# A nanobody against a prophage integrase

A lone tryptophan sits on a helix at the site we are about to explore, with a short strand and a loop completing the surface. It belongs to the putative integrase of prophage CP-933C from *Xenorhabdus bovienii*, and our sequence may cover just one domain of that protein.

The target: MAAELNKLSDKKLKALHGKERNVIEFFADGAGLSAKASKVGGISWVFTYRLDGKKLNRLTIGRYPDMPLKQARETRDKCRNWLSSGKDPKLQFNLAMQESLKPVTVKDSIEYWVMYSIR

The starting nanobody: QVQLQESGGGLVQAGGSLRLSCAASGSSLSNYAMGWYRQAPGKEREFVAGIVFEENTFYADSVKGRFTISRDNDTVYLQMNSLKPEDTAVYYCAAVDVARILSGSSLAYWGQGTQVTVSS

Predicted structure:
Amino acid sequence: MAAELNKLSDKKLKALHGKERNVIEFFADGAGLSAKASKVGGISWVFTYRLDGKKLNRLTIGRYPDMPLKQARETRDKCRNWLSSGKDPKLQFNLAMQESLKPVTVKDSIEYWVMYSIR
Amino acid sequence: QVQLQESGGGLVQAGGSLRLSCAASGSSLSNYAMGWYRQAPGKEREFVAGIVFEENTFYADSVKGRFTISRDNDTVYLQMNSLKPEDTAVYYCAAVDVARILSGSSLAYWGQGTQVTVSS
């Protein structure tokens, strides 16, 4: 398993980014992480996995270069931890998004007021 | 550094439709999750719909099947169909860095809100 991990490099990603192609291509990094290169040269980070040996699932977890390779790998590892705990990474990602945007504690409310105060 | 501006609110009769827009400026939001929340008078702000990138959409149960969230780069849209008086609220656009979502350290950018009023 470790021998098929971290196959991508910053050099390869730089060469892929912005390059037009006739078909969408996937370039594996390992452990479910791939770089998805669009026809117009956009790069998305995709985590591919199965639940209980069933249907193949894909979750977009970020975009290059705003999310660099190291961060994409850290996110892949979080998704694998969820999967190993019997949790669906897509559902966990959605729950984390909703939790991040819920009404906040008193501390977060003060920060909200500062952001929206007009001077 | 990111500024969000909602538009498209207004007064509409029950059963009608509205399309809300939220435009971002100041920075690219390509790695942000974006969504809509709403707050009715006397109630807490509640989740309506979210989209991560162009493909991971999710909705509150109360709007599922009636509302559709979509995104074009740094602009997010909420198509609201079959509107009910219960949908009356100020609708807020929000954006949060995907990396901060997963780290548990989340700071969201919020718009100023747009009023939606659905008359019976």
């Amino acid at each position: 398993m470790a021998a098929e991990l971290n196959k991508l490099s910053d050099k390869k990603l730089k060469a892929l980014h912005g390059k037009e192609r006739n078909v969408i291509e996937f370039f594996a990094d390992g452990a479910g992480l791939s770089a998805k290169a669009s026809k117009v040269g956009g790069i998305s980070w995709v985590f591919t996995y199965r639940l209980d040996g069933k249907k193949l699932n894909r979750l977009t977890i970020g975009r290059y270069p705003d999310m660099p390779l190291k961060q994409a790998r850290e996110t892949r590892d979080k998704c694998r931890n969820w999967l190993s705990s019997g949790k669906d990474p897509k559902l966990q990602f959605n729950l984390a998004m909703q939790e991040s945007l819920k009404p906040v504690t008193v501390k977060d409310s003060i920060e909200y007021w500062v952001m929206y105060s007009i001077r | 550094q990111v500024q969000l501006q909602e538009s498209g609110g207004g007064l509409v009769q029950a059963g009608g439709s509205l399309r809300l827009s939220c435009a971002a400026s100041g920075s690219s939001l390509s790695n942000y999750a974006m969504g809509w929340y709403r707050q009715a008078p006397g109630k807490e702000r509640e989740f309506v719909a979210g989209i991560v990138f162009e493909e991971n959409t999710f909705y509150a149960d109360s709007v599922k099947g009636r509302f559709t969230i979509s995104r074009d780069n740094d602009t997010v849209y909420l198509q609201m169909n079959s509107l009910k008086p219960e949908d009356t609220a100020v609708y807020y656009c929000a954006a949060v860095d995907v990396a901060r979502i997963l780290s548990g350290s989340s700071l969201a950018y919020w718009g100023q809100g747009t009023q939606v009023t659905v008359s019976s």

Every structure and effect you will meet was predicted by a model, and none was verified by experiment. In each round, a script made substitutions in the best design so far, which we will call the template. Residues are numbered sequentially along each chain, not by an antibody scheme.

## Round 1: G35W

We began in CDR1, where the binder's Gly35 only grazed the target's Met97. Against the target, the G35W variant was predicted to perform on par with the template, which stayed in place.

The tryptophan reached the target's Met97, Gln98 and Leu101, but the binder shifted, and its Phe58 lost hold of Met97 and Gln98. The added bulk apparently traded one set of contacts for another.

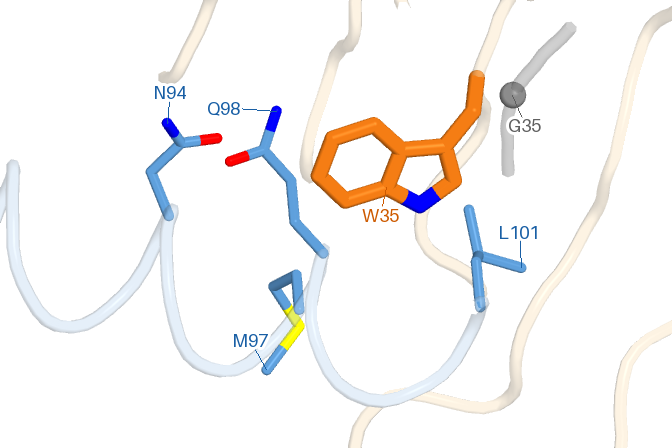
G35W beside the target's Met97, Gln98 and Leu101, with the old side chain gray, the new one orange and target residues blue. Each close-up shows one of several predicted models, with close polar atoms joined by dashes; only those that persist from model to model count as bonds in the text.

## Round 2: F53A

F53A removed a CDR2 ring that lay along the target's strand, from Thr60 to Arg63. This binder was expected to match the template, and was set aside.

Alanine merely brushed Thr60 and Gly62, while the binder's Glu55 found a salt bridge to the target's Lys36. Either the ring contributed little in this pose, or gains elsewhere covered its loss.

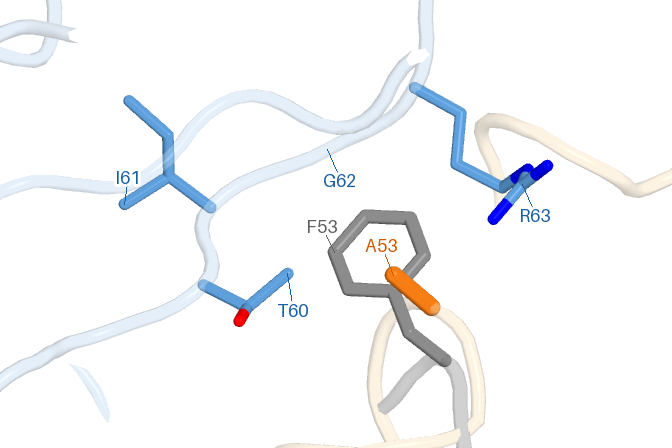
F53A with the target's Thr60, Ile61, Gly62 and Arg63.

## Round 3: L102Y

In CDR3, the binder's Leu102 rested against the target's Thr75, Trp82 and Phe93, and its backbone hydrogen-bonded to Lys78. Given L102Y, the model expected unaltered binding, so leucine stayed.

Tyrosine kept the same packing partners without the hydrogen bond. The patch seemed to accept a larger ring without rewarding it.

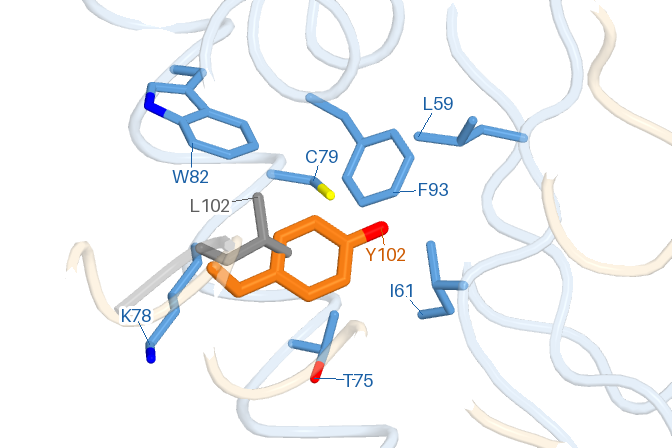
L102Y among the target's Thr75, Lys78, Trp82 and Phe93.

## Round 4: E55L/F58A/V96I

In CDR2, the binder's Glu55 hydrogen-bonded to the target's Thr60, and Phe58 covered Asn94, Met97 and Gln98. In CDR3, Val96 touched the target's Ser100 and Leu101. With E55L/F58A/V96I, the binder was predicted to hold the target less firmly, and we kept the template.

The model could not place this variant reliably. Losing both a hydrogen bond and an aromatic ring may have hurt, but we cannot single out a substitution.

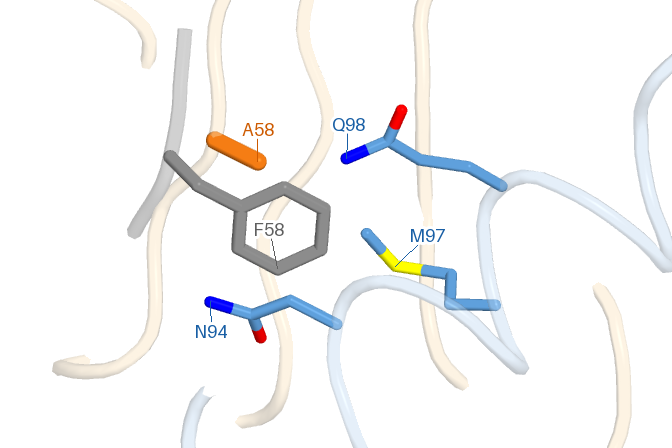
F58A with the target's Asn94, Met97 and Gln98.

## Round 5: S30E/N31E/F58Y

The binder's Ser30 and Asn31, in CDR1, both met the target's Asp66, and Asn31 also hydrogen-bonded to the backbone of Arg63. Phe58 still lay against the target's helix. The S30E/N31E/F58Y variant performed worse than the template in the prediction, and was dropped.

Again no dependable pose emerged. Glutamates next to an aspartate could have been repelled, although the tyrosine's part cannot be separated out.

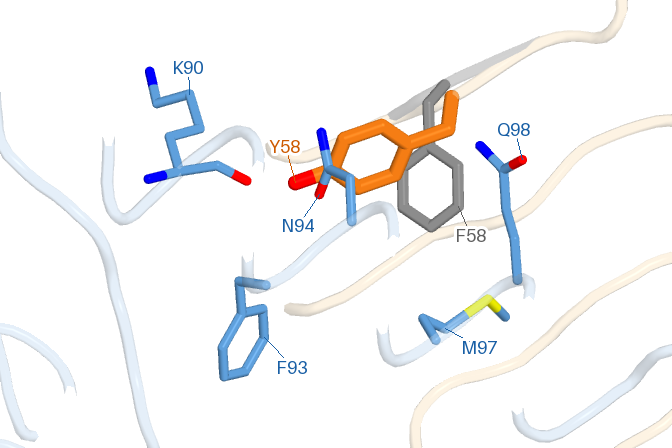
F58Y near the target's Lys90, Asn94, Met97 and Gln98, with the variant laid onto the earlier design's pose.

## Round 6: A99R

The binder's Ala99, in CDR3, made only glancing contact with the target's Gln71. Carrying A99R, the binder was predicted to outperform the template by a wide margin, and it became the new template.

Arginine stretched along the target's Asp66, Met67 and Gln71. It hydrogen-bonded to the backbone of Asp66, and its own backbone bonded to Gln71. The binder's Ser30 and Asn31 let go of Asp66, but a long, positive hydrogen-bond donor probably suited this polar, acidic edge far better than a methyl group had.

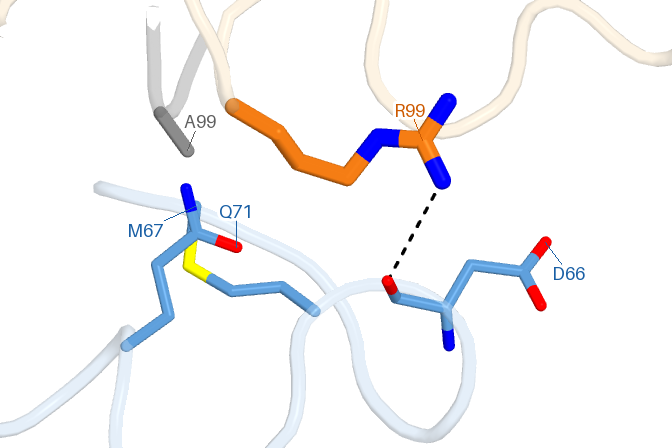
A99R with the target's Asp66, Met67 and Gln71.

## Round 7: F58Y

Here F58Y came alone, adding a hydroxyl to a binder ring that now touched the target's Asn94 and Gln98. The model expected diminished binding, so phenylalanine remained.

The tyrosine lay against the target's Lys90 and Asn94, and the binder's Asn56 lost its contacts with those very residues, bonding to the backbone of Thr60 instead. With asparagine at 56, the two side chains may have competed for space.

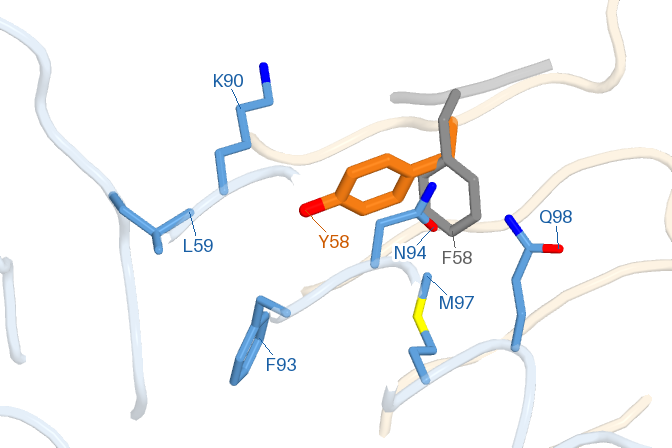
F58Y with the target's Lys90, Asn94 and Gln98.

## Round 8: F53L/S105V/S106T

The binder's Phe53 still followed the target's strand. In CDR3, Ser105 had no lasting contact, and Ser106 skimmed the target's Ser100. With F53L/S105V/S106T, the modelled binder held the target less firmly, and the template stood.

Leu53 kept most of the strand but missed Ile61, Val105 found no partner, and Thr106 settled against Ser100. The binder's Tyr37 and Asn56 lost hydrogen bonds to the target, which may explain the decline, though not which substitution caused it.

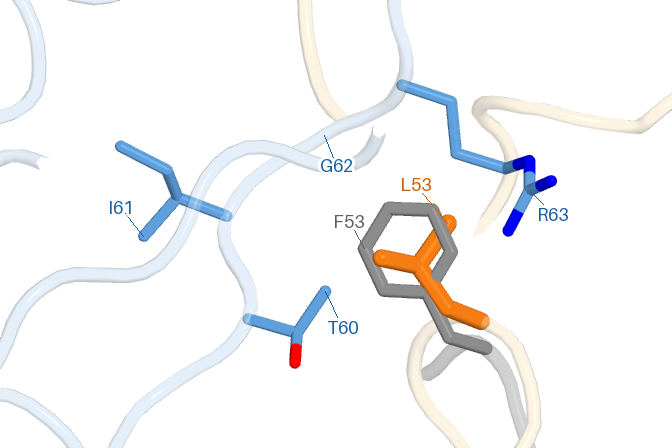
F53L with the target's Thr60, Ile61, Gly62 and Arg63.

## Round 9: F53A/N56L/S105E/S106R

The same binder positions changed again, along with Asn56 in CDR2, which touched the target's Lys90 and hydrogen-bonded to Asn94. The F53A/N56L/S105E/S106R variant was predicted to perform far worse than the template, and was discarded.

No trustworthy pose was available to explain why. F53A alone had been tolerated, but on an earlier template, so we cannot clear it either.

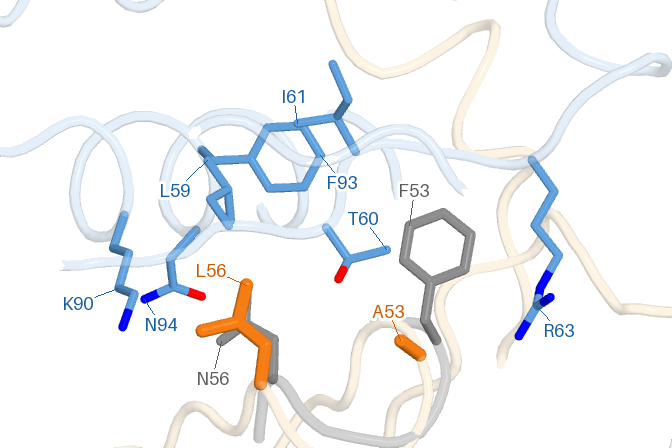
N56L and F53A near the target's Thr60, Arg63, Lys90 and Asn94.

## Round 10: S103I

The binder's Ser103, in CDR3, had no regular partner on the target. Carrying S103I, the binder matched the template in predicted binding, and serine was retained.

Isoleucine made no lasting contact either. In this pose, its hydrophobic surface presumably had nothing to cover.

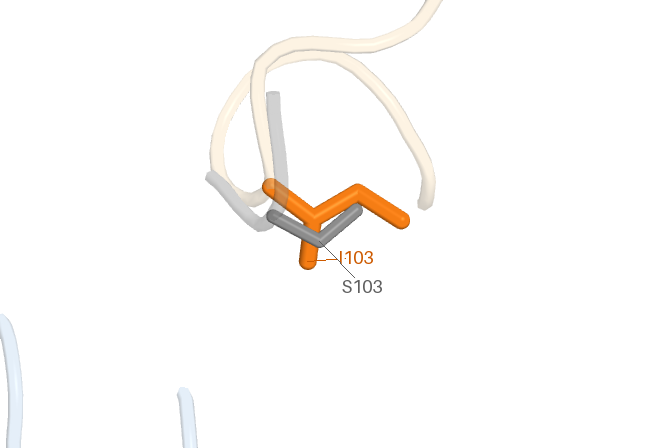
S103I, with no target residue close enough to be drawn.

## Round 11: E54I

In CDR2, the binder's Glu54 formed a salt bridge with the target's Arg63. Given E54I, the model expected sharply diminished binding, and the template was unchanged.

Isoleucine did not engage the target, and the backbone of the binder's Ser30 also lost its hydrogen bond to Arg63. In this setting, the substitution seems to have removed an anchor and supplied nothing in return.

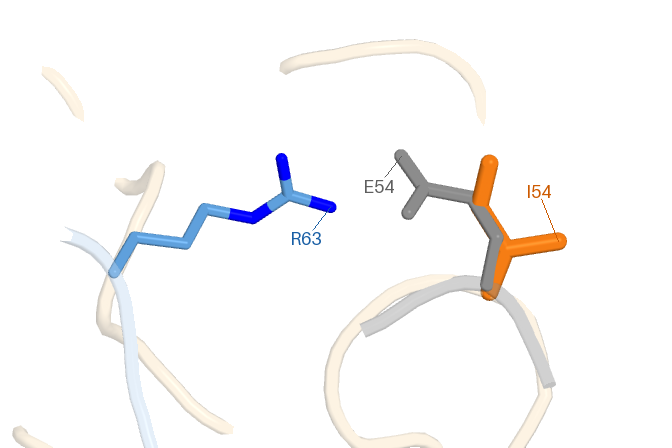
E54I with the target's Arg63.

## Round 12: L102E

The binder's Leu102 now leaned on the target's Lys78 and Trp82. With L102E, the binder was expected to hold the target less firmly, so leucine stayed.

Glutamate still touched Lys78, but formed no salt bridge and left Trp82. The binder's Val98 also slipped off the target's Phe93. In this arrangement, a charge was probably a poor exchange for the hydrophobic contact that both leucine and tyrosine had offered.

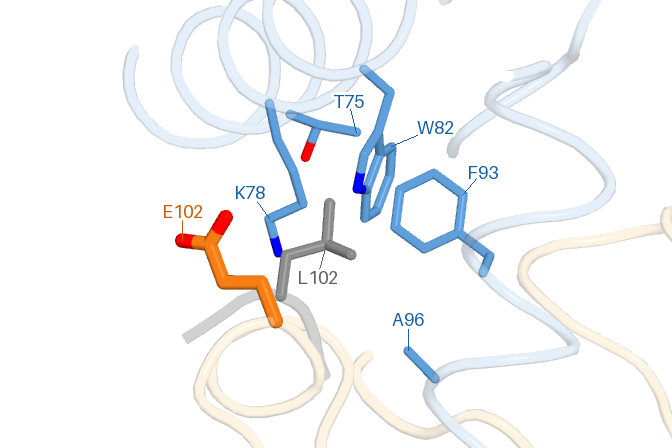
L102E near the target's Lys78, Trp82 and Phe93.

## Round 13: M34V/N56L/F58Y/I101L

The binder's Met34, in CDR1, made no sustained contact. Asn56 and Phe58 shared the target's Asn94, and Ile101, in CDR3, sat against Ala96 and Met97. The M34V/N56L/F58Y/I101L variant was predicted to perform on par with the template, and was not adopted.

Leu56 nestled against the target's Leu59, Lys90 and Phe93, while Tyr58 hydrogen-bonded to the backbone at Lys90 and Asn94. The binder's Leu101 kept its predecessor's partners, and Val34 just reached Met97. CDR1, however, lost its grip on the target's Arg63, perhaps cancelling the gains.

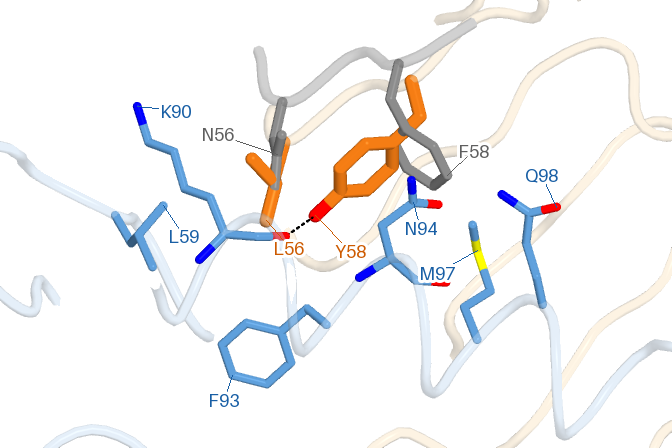
F58Y and N56L with the target's Leu59, Lys90, Phe93 and Asn94.

## Round 14: E54I/N56L/I101L/L102E

Recall the template's contacts: Glu54 with the target's Arg63, Asn56 with Lys90 and Asn94, Ile101 with Ala96 and Met97, and Leu102 with Lys78 and Trp82. Carrying E54I/N56L/I101L/L102E, the binder was predicted to outperform the template, and replaced it.

This time Ile54 lay along the target's Thr60, Gly62 and Arg63, and Leu56 again met Leu59, Lys90 and Phe93. The binder's Leu101 stayed with Ala96 and Met97, while Glu102 made only light contact. Its Val52 and Phe53 also gained the target's Phe93 and Leu59, respectively.

Notice that E54I and L102E had each been unfavorable alone. CDR2 seems to have resettled around hydrophobic contacts, making the old salt bridge dispensable. The credit belongs to the combination.

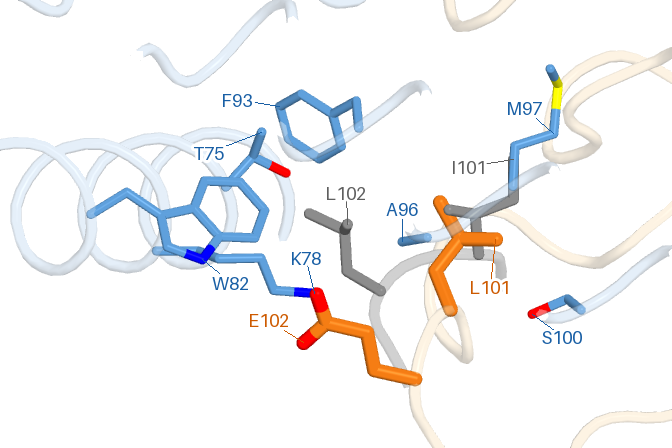
I101L and L102E near the target's Lys78, Trp82, Ala96 and Met97.

## Round 15: L101P

The binder's Leu101 rested on the target's Ala96 and Met97. Given L101P, the model expected greatly diminished binding, and leucine was kept.

Proline lost touch with the target. The binder's Val98 took over those partners, but Arg99 came away from the target's Gln71. With its restricted backbone and missing amide hydrogen, proline probably reshaped CDR3 in a way that neither isoleucine nor leucine did.

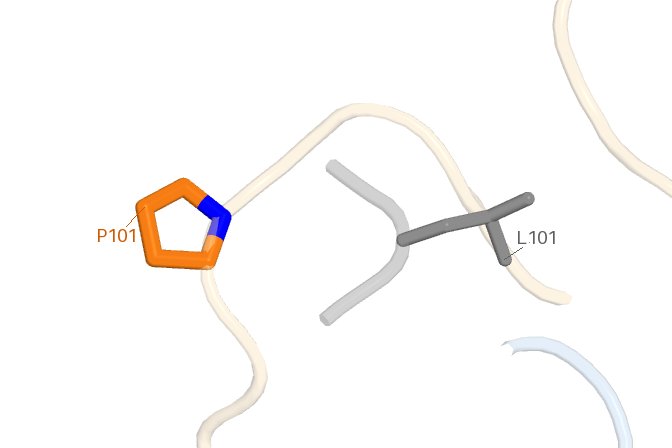
L101P, with the old binder laid onto the new pose and no target residue near enough to be drawn.

## Round 16: F58Y/V96I/S103I

At this point the binder's Phe58 touched the target's Asn94, Val96 touched Ser100 and Leu101, and Ser103 remained unengaged. With F58Y/V96I/S103I, the binder was predicted to hold the target more firmly, and all three substitutions entered the template.

The binder repositioned. Tyr58 hydrogen-bonded to the backbone of the target's Lys90 and lay against Phe93 and Asn94. Ile96 met the target's Met97 and Leu101, and Ile103 now reached Leu95, Ala96 and Glu99. Ile54 also gained a main-chain hydrogen bond with the target's Thr60.

Leucine at 56 may have accommodated the tyrosine, and the new pose may have given Ile103 something to cover, but no substitution was isolated here.

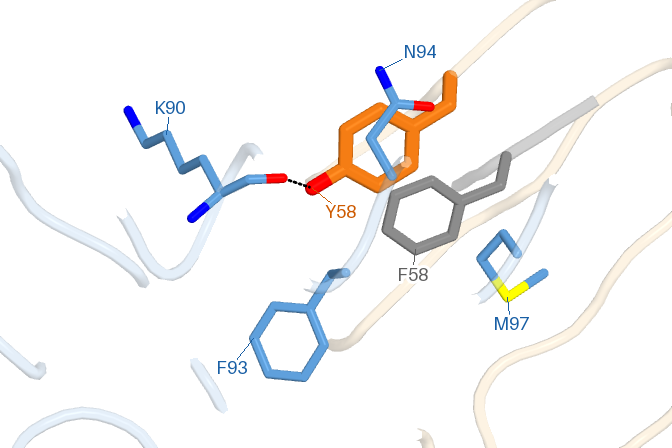
F58Y with the target's Lys90, Phe93, Asn94 and Met97.

## Round 17: M34V

The binder's Met34 now lightly touched the target's Met97. The M34V variant was predicted to perform better than the template, and took its place.

Valine's contact was just as faint. The binder's Asn31 gained the target's Met67 but lost a hydrogen bond to Gln71. These contacts do not explain the improvement. Position 34 usually faces a nanobody's core, so the effect may have been indirect.

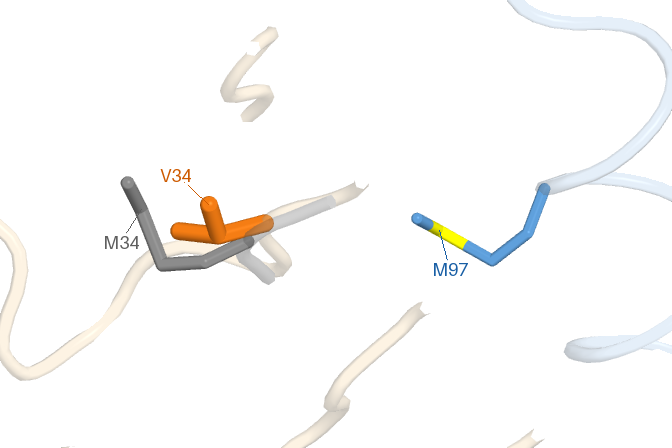
M34V with the target's Met97.

## Round 18: I103V

The binder's Ile103 lay against the target's Leu95 and Ala96. Carrying I103V, the binder was expected to match the template, so isoleucine stayed.

Valine kept both partners, which suggests that the extra carbon mattered little on this stretch of helix.

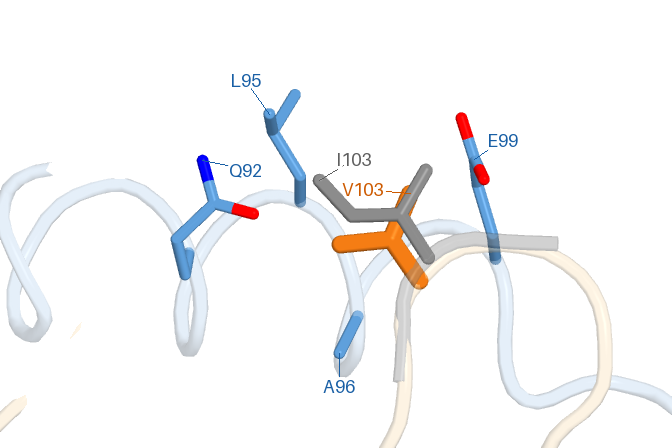
I103V with the target's Gln92, Leu95, Ala96 and Glu99.

## What this target wants

The best design was the template from round 17, carrying M34V/E54I/N56L/F58Y/V96I/A99R/I101L/L102E/S103I. The model placed it with confidence and predicted far better binding than for the starting nanobody.

Its sequence: QVQLQESGGGLVQAGGSLRLSCAASGSSLSNYAVGWYRQAPGKEREFVAGIVFIELTYYADSVKGRFTISRDNDTVYLQMNSLKPEDTAVYYCAAIDVRRLEIGSSLAYWGQGTQVTVSS

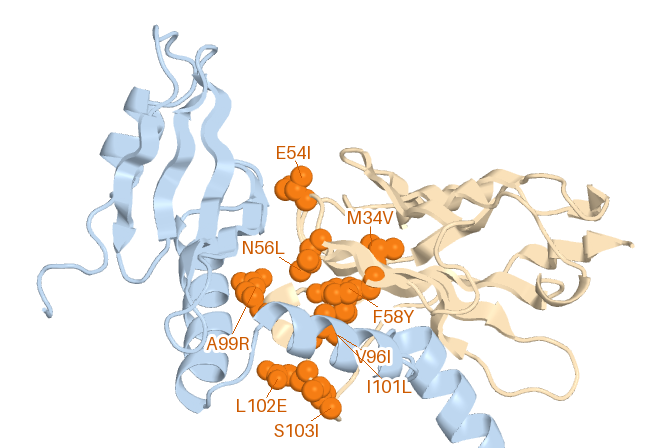
The whole final complex, with the target pale blue, the binder pale orange and side chains that differ from the start as orange spheres.

So what did the predictions favor? At the center, they favored hydrophobic cover for the target's Phe93, Ala96 and Met97, supplied by the binder's Val52, Val98 and Leu101, with isoleucine or valine at 103 extending it to Leu95. The framework's Tyr37, Phe47 and Trp110 held the target from Met97 to Lys102.

Along the target's strand and toward Lys90, they favored a hydrophobic CDR2 with Phe53, Ile54 and Leu56, joined by Tyr58 and its hydrogen bond to the target's backbone.

At the polar edge, they favored arginine at binder position 99, the largest gain from a lone substitution. In the final model it formed a salt bridge with the target's Glu74, while the binder's Glu102 paired with Lys78. The tryptophan we started from, the target's Trp82, was no longer a main contact.

The predictions argued against proline at binder position 101 and, less clearly, against glutamates facing the target's Asp66. Extra bulk at 35 or 102 brought no expected benefit. Above all, they warned against judging a substitution apart from its neighbors: E54I, F58Y and L102E each weakened predicted binding alone, yet all belonged to the best design.